# Editing a nanobody against a bacterial ABM domain protein

The target is a bacterial ABM domain-containing protein. Its site combines a methionine-rich helical surface, a stretch of strand and neighbouring loops, including the N-terminal tail.

Target sequence: MNMTTLLYAEIRLKADMKDEFLDLVNSPEGFPITKSKPGFISAETAISTDESGQNTFHLWEKWEKMEDFENYMQDPNRNPECEFMQKWGSTMDGPPKMIFPELLDL

Starting binder, a 122-residue nanobody: QVQLVESGGGVVQAGGSLRLSCAASGSNFRIITMAWYRQAPGNVRRLVAAILIINGFANYEDSVRGRFTISRDNAENTVSLQMNSLKPEDTAIYYCNVRYYNEDTPARLDSWGQGTQVTVSS

Co-folded model of the target and the binder:
Amino acid sequence: MNMTTLLYAEIRLKADMKDEFLDLVNSPEGFPITKSKPGFISAETAISTDESGQNTFHLWEKWEKMEDFENYMQDPNRNPECEFMQKWGSTMDGPPKMIFPELLDL
Amino acid sequence: QVQLVESGGGVVQAGGSLRLSCAASGSNFRIITMAWYRQAPGNVRRLVAAILIINGFANYEDSVRGRFTISRDNAENTVSLQMNSLKPEDTAIYYCNVRYYNEDTPARLDSWGQGTQVTVSS
Repeated sequence: MNMTTLLYAEIRLKADMKDEFLDLVNSPEGFPITKSKPGFISAETAISTDESGQNTFHLWEKWEKMEDFENYMQDPNRNPECEFMQKWGSTMDGPPKMIFPELLDL
Repeated sequence: QVQLVESGGGVVQAGGSLRLSCAASGSNFRIITMAWYRQAPGNVRRLVAAILIINGFANYEDSVRGRFTISRDNAENTVSLQMNSLKPEDTAIYYCNVRYYNEDTPARLDSWGQGTQVTVSS
């Protein structure tokens, strides 16, 4: 059974770390790896800023199935101890919110 | 349904340590994330630490970073929160949260533990 997996991630950013966060996302270890993985379909990204000036990164990703996303997260460049993940995590203000909503066809 | 069993709370003096544990049980489920929240009296429940189960990626609120460590035991479907250098402001009820899915359905679900009290005396 093929069930498209939809991921939504909401990542609050530390003050003055928006550019560093986006540079990491755009680096060869960032989205280029994500987009190269079997089962990747698409991603939409956005930044919002609240009344206090805090930036939040919003990400919608689609994968052919949950197993494809899970295999992607086991890439060596997604190992929590690797330099990329340490740098990327250091730009975040708190834990990311990460949910897998049901995809609707309306 | 996934059921959660929390343990490890208690009373400790400032500077001390506690380790919370949360074990998930049930049938036909696969865990996506596990997290710890806390709620002090008169406040909303706030996310403290979260871990992505498949690869172990974890992140923390700044107020606990460097003092608290979330860890997983995938074989036992258990997450732990090691809390070091405890401060009176860490006093709260701590709740385990699990986001999961049943392999037989597309539903994405979560479950909450009952809460465990942590009290840090000065």

All structures and outcomes here come from computation, not from experiment. Residues are numbered sequentially along each chain, without an antibody numbering scheme. Each step starts from the working design, the best so far, and its edits carry forward only where stated.

## The loop and strand around target P95 and M98

Step 1 makes the binder edits N59->F and P106->L. In CDR2, N59 hydrogen-bonds to the backbone of target G89 and rests on target P95, while P106 in CDR3 touches target M3. Predicted binding is down against the starting design. The variant has no reliable pose, so contacts cannot say which edit is responsible.

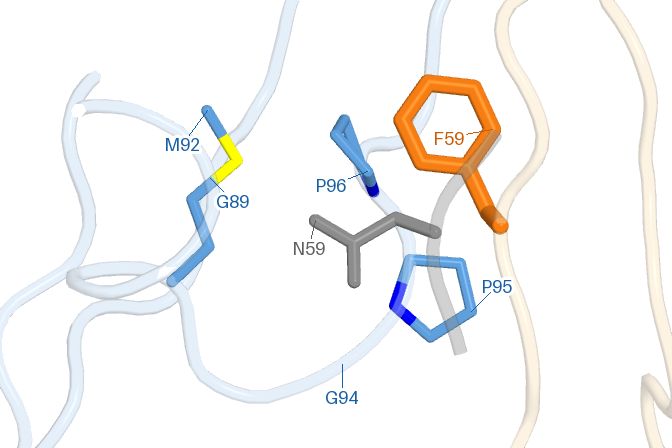
Binder N59->F beside target G89, P95 and P96, with the old side chain gray, the new one orange and target residues blue. Each close-up shows one of several predicted models, with close polar atoms joined by dashes; the description keeps to bonds found in a majority of the models.

Step 2 pairs T33->L in CDR1 with L109->G in CDR3. Neither old residue touches the target steadily. Benchmarked against the working design, the variant ranks higher for predicted binding, and both edits carry forward. L33 now lies against target M98, while G109 makes no lasting contact. Binder R99 gains a hydrogen bond to the target M98 backbone, and binder P106 moves from target M3 to M1. Nonpolar contact between leucine and methionine plausibly helps, but glycine could also let CDR3 settle differently.

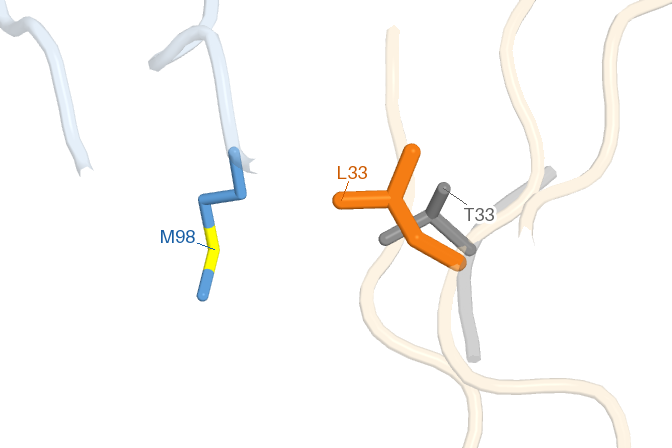
Binder T33->L beside target M98.

## The surface around target M66, E70 and F100

Step 3 combines I32->L, I54->N and R108->G. Binder I32 and R108 both lean on target M66 and F100, and R108 also hydrogen-bonds to target T5. Binder I54 lies along target E70, M73 and Q74. The modelled binder ends up binding worse. In a shifted pose, L32 adds target F69 and E70, N54 hydrogen-bonds to target E70, and G108 only grazes target M66. The binder also loses its L33 contact with target M98 and its L47 contact with target P95, so the new interactions may not repay the lost packing.

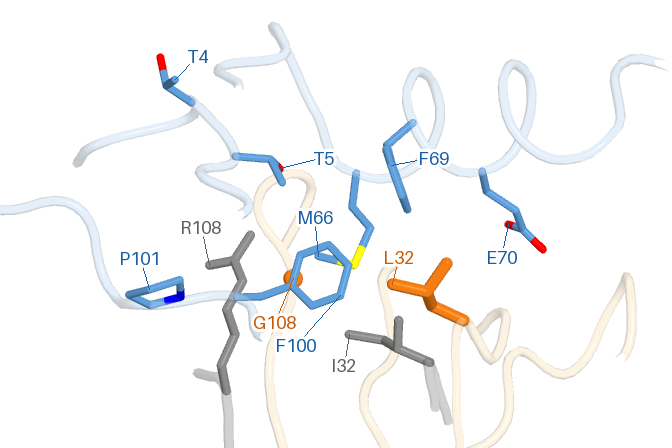
Binder I32->L and R108->G with target T5, M66, F69, E70 and F100.

Step 4 makes I32->Y, I54->H and N55->E. Binder I32 touches target M66 and F100, and binder I54 touches target E70, M73 and Q74. Binder N55 hydrogen-bonds to the backbones of target M73 and R78 and sits against M73 and P80. The computed binding call is a large loss. No dependable pose emerges. Larger rings may crowd the helix, and glutamate lacks asparagine's hydrogen-bond donor, but neither idea is tested alone.

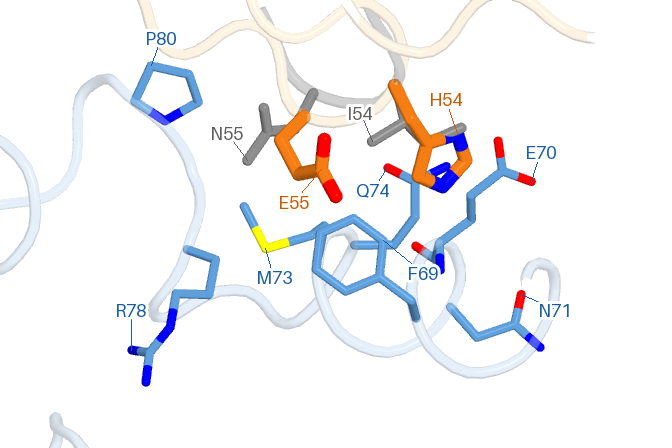
Binder N55->E and I54->H, laid onto the earlier design's pose, with target E70, M73, Q74 and R78.

Step 5 makes I32->G, Y101->R and P106->V. Binder I32 covers target M66 and F100, binder Y101 lies on target M66 and E70 and hydrogen-bonds to the latter, and binder P106 touches target M1. The variant's predicted grip on the target loosens. G32 hardly reaches target F100, and V106 meets target M3. R101 turns toward target T5 and F100 and bonds to the M3 backbone. Binder I54 and N55 also lose helix contacts, suggesting a general retreat from that helix.

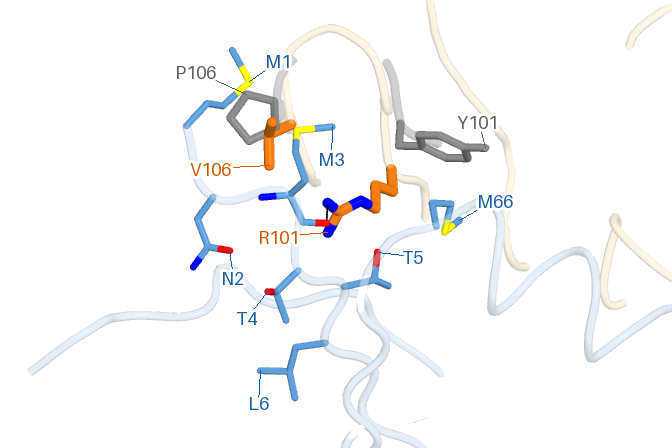
Binder Y101->R and P106->V with target M1, M3, T5 and M66.

Step 6 is the single edit R108->W. The CDR3 arginine hydrogen-bonds to target T5 and lies across target M66 and F100. With this edit, predicted binding gets worse. Tryptophan keeps both nonpolar partners but drops the hydrogen bond, and binder Y101 loses its contact with target M66 and its bond to target E70. The bulky ring may displace that tyrosine.

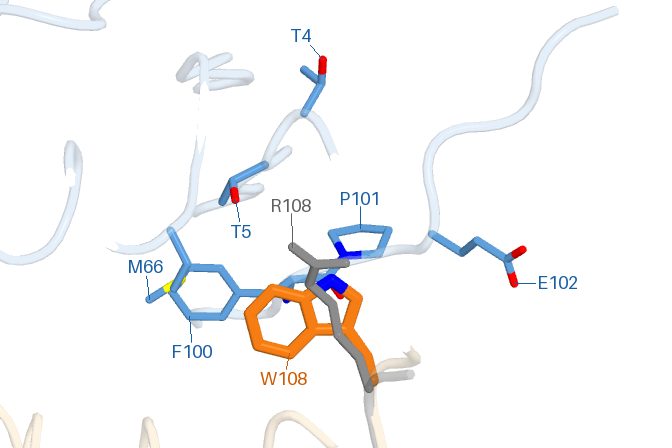
Binder R108->W with target T5, M66 and F100.

## Across the target helices and adjoining loops

Step 7 pairs F57->I with Y101->F. Binder F57, in CDR2, rests on target M85, and binder Y101 touches target M66 and bonds to target E70. Predicted binding is sharply down against the working design. I57 touches target P80 and M85, while F101 keeps only target M66. The binder's hydrogen bonds to the backbones of target G89 and M98 also disappear. Removing the tyrosine hydroxyl and shrinking position 57 could both contribute.

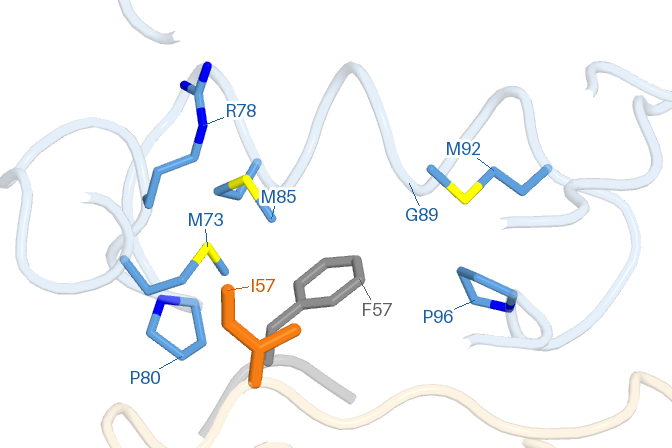
Binder F57->I with target M73, P80, M85 and M92.

Step 8 makes I32->N and R108->L, replacing two binder residues that both contact target M66 and F100. Compared with the working design, the variant ranks far lower for predicted binding. Its placement is too uncertain to read contacts from. A polar amide at position 32 may suit that oily patch poorly, though the leucine's share is unknown.

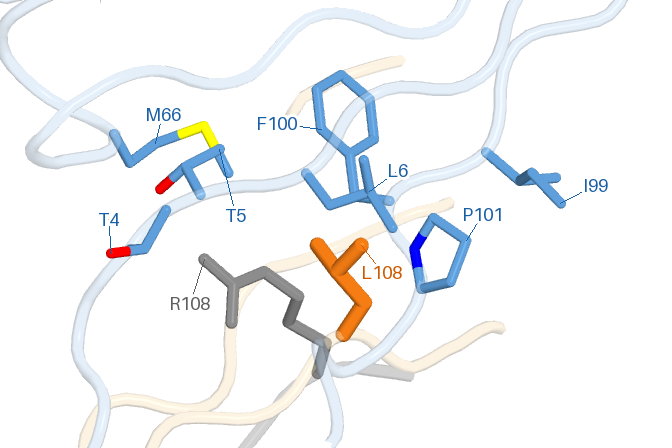
Binder R108->L, laid onto the earlier design's pose, with target T5, M66 and F100.

Step 9 makes N59->M and T105->W. Binder N59 bonds to the target G89 backbone and touches target P95, while binder T105 just brushes target M3. The binder is predicted to end up binding worse. M59 lies on target P95 and P96 without the hydrogen bond, and W105 finds no steady partner. Binder R99 and Y101 lose their bonds to target M98 and E70, respectively. The added bulk seems to bring too little packing to offset these losses.

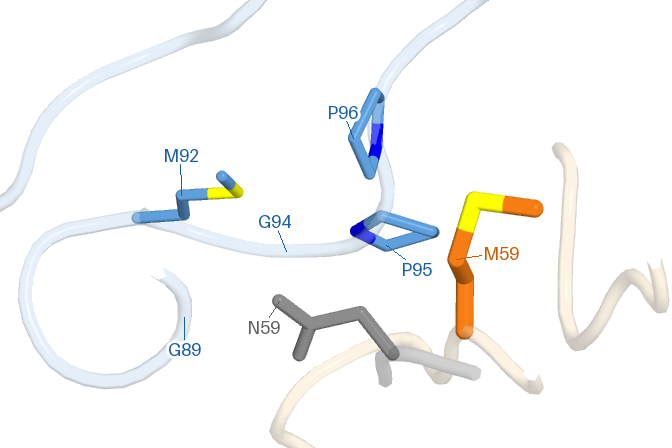
Binder N59->M with target G89, P95 and P96.

Step 10 combines R30->S, L33->E and Y101->R. Binder R30 forms a salt bridge with target E70, binder L33 touches target M98, and binder Y101 engages target M66 and E70. The computed binding call is a loss. S30 has no lasting contact, E33 skims target P96 and M98, and R101 keeps only target M66. Some contacts form elsewhere while others break. Giving up both polar links to target E70 and placing a charge by a methionine are plausible costs.

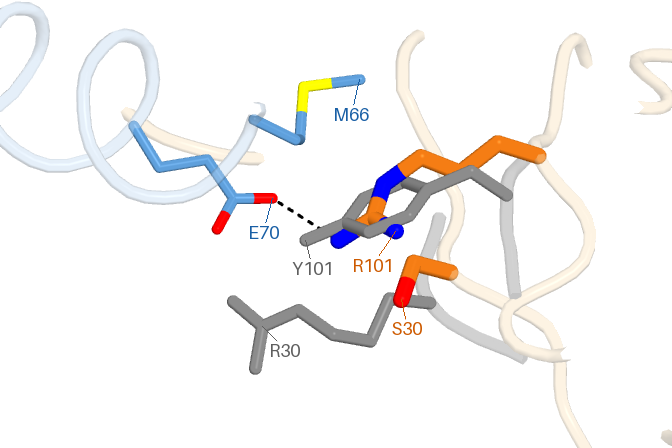
Binder Y101->R and R30->S with target M66 and E70.

Step 11 makes R30->N, L33->T and F57->Q. The old binder residues meet target E70, M98 and M85, respectively. The modelled grip on the target loosens greatly. There is no trustworthy pose, but the edits remove a charge and turn two nonpolar contact residues polar, which may weaken several places at once.

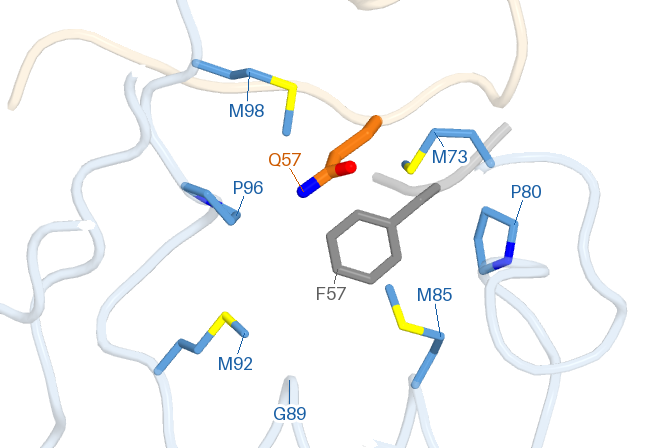
Binder F57->Q with target M73, P80, M85 and M92.

Step 12 pairs N55->L with Y101->R. Binder N55 hydrogen-bonds to the backbones of target M73 and R78, and binder Y101 touches target M66 and bonds to target E70. For this pair, predicted binding gets much worse. The pose is unresolved. Leucine's side chain cannot make asparagine's hydrogen bonds, which may matter, but Y101->R also appears in the losses of steps 5 and 10.

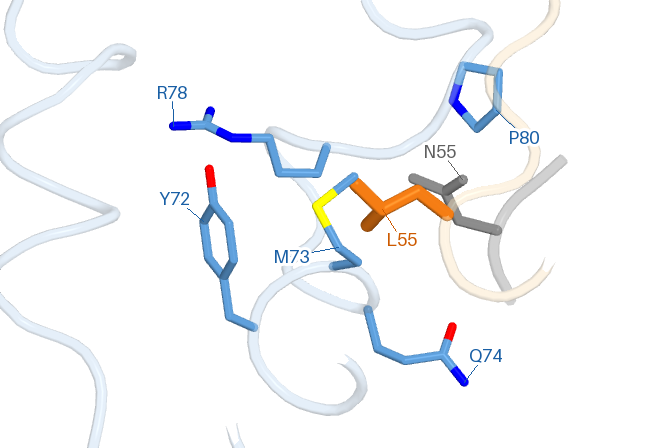
Binder N55->L, laid onto the earlier design's pose, with target M73, R78 and P80.

## The nonpolar patches at target F100 and M85

Step 13 combines I32->A, L33->Q and R108->V. Binder I32 and R108 share target M66 and F100, R108 bonds to target T5, and binder L33 rests on target M98. Predicted binding is about flat against the working design, which stays unchanged. A32 keeps target F100 and V108 scarcely reaches it, while Q33 hydrogen-bonds to the backbones of target P96 and M98. These bonds, with new packing from binder A50, L52 and F57, may offset the contacts lost on the helix.

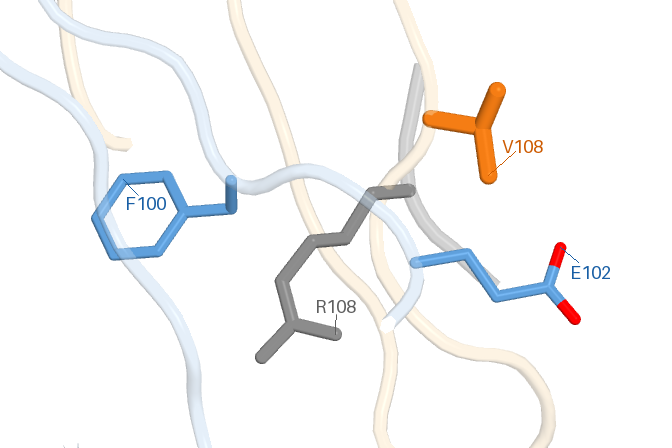
Binder R108->V with target F100 and E102, with the old binder laid onto the new pose.

Step 14 is the single edit F57->W, where the binder's phenylalanine touches target M85. Benchmarked against the working design, the variant ranks far higher for predicted binding, and the edit carries forward. W57 reaches target P80, M85, W88 and M92. The larger ring probably fills a nonpolar hollow that phenylalanine only partly occupies, consistent with the losses in variants carrying isoleucine or glutamine here. Binder N59 trades its bond to target G89 for contact with target P96, so that bond appears dispensable.

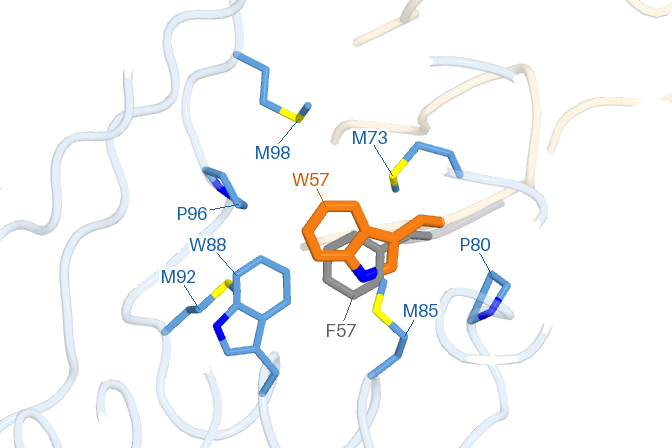
Binder F57->W with target P80, M85, W88 and M92.

Step 15 makes I32->V alone, where the binder's isoleucine lies on target M66 and F100. The modelled binder ends up binding about as well as before, and the edit is not kept. Valine retains both partners, suggesting that isoleucine's extra carbon adds little. Binder R108 loses its bond to target T5 without an evident net cost.

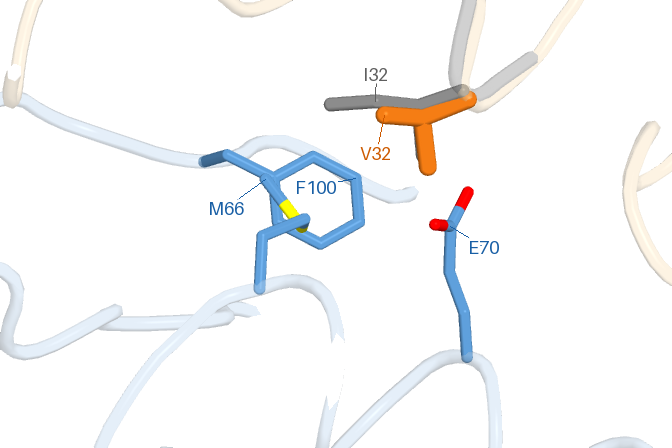
Binder I32->V with target M66, E70 and F100.

Step 16 combines I32->V, I54->V and R99->Y. Binder I32 touches target M66 and F100, and binder I54 touches target E70 and Q74. Binder R99, in CDR3, bonds to the target M98 backbone and leans on target I99. The computed binding call is a gain, and all three edits carry forward. Both valines keep their predecessors' partners. Y99 gives up the hydrogen bond but spans target I99 and F100, while binder W57 gains target M73 and binder Y101 gains target E67. An aromatic ring may suit this nonpolar strand, though its effect is not separated from that of the valines.

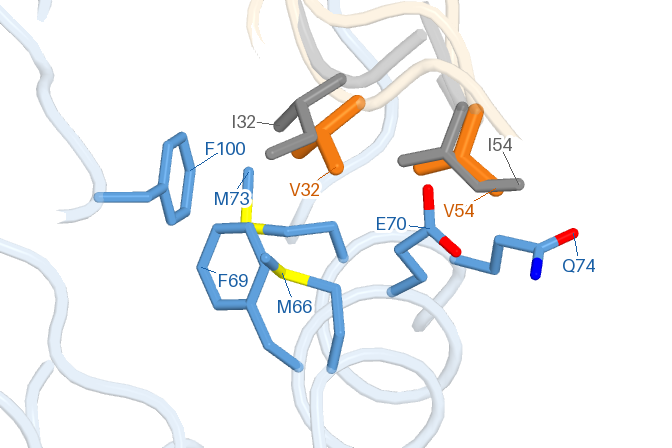
Binder I32->V and I54->V with target M66, E70, Q74 and F100.

## The whole interface

The best design overall comes from step 16 and carries I32->V, T33->L, I54->V, F57->W, R99->Y and L109->G. Its predicted binding is far better than the starting design's, and its interface is modelled with confidence.

Final sequence: QVQLVESGGGVVQAGGSLRLSCAASGSNFRIVLMAWYRQAPGNVRRLVAAILIVNGWANYEDSVRGRFTISRDNAENTVSLQMNSLKPEDTAIYYCNVYYYNEDTPARGDSWGQGTQVTVSS

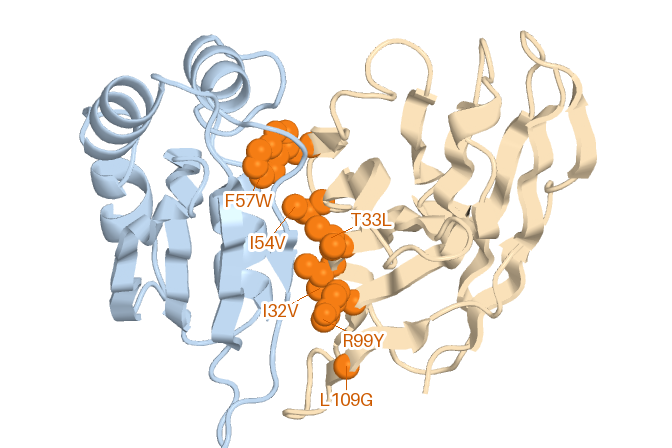
The whole final complex, with the target pale blue, the binder pale orange and the side chains that differ from the start as orange spheres.

The predictions favor broad nonpolar contact supported by well-placed hydrogen bonds. The clearest preference is a large aromatic residue, tryptophan, at binder position 57, among target M73, P80, M85 and W88. Valine or isoleucine suits binder position 32 against target M66 and F100, and binder position 54 along the helix. On the target strand, the favored design has leucine at binder position 33 and tyrosine at 99, each introduced alongside other edits. A backbone-bonding glutamine may be an alternative at 33.

The predictions also favor keeping binder N55 for the target backbone at M73 and R78, binder Y101 for target M66 and E70, and the small binder N59 beside target P95, although all of this evidence comes from combined edits. They disfavor tryptophan at binder position 108 and, less certainly, smaller or polar side chains at 57, a negative charge at 33, and glycine, leucine, asparagine or tyrosine at 32. Extra bulk appears useful only where the target has a hollow to receive it.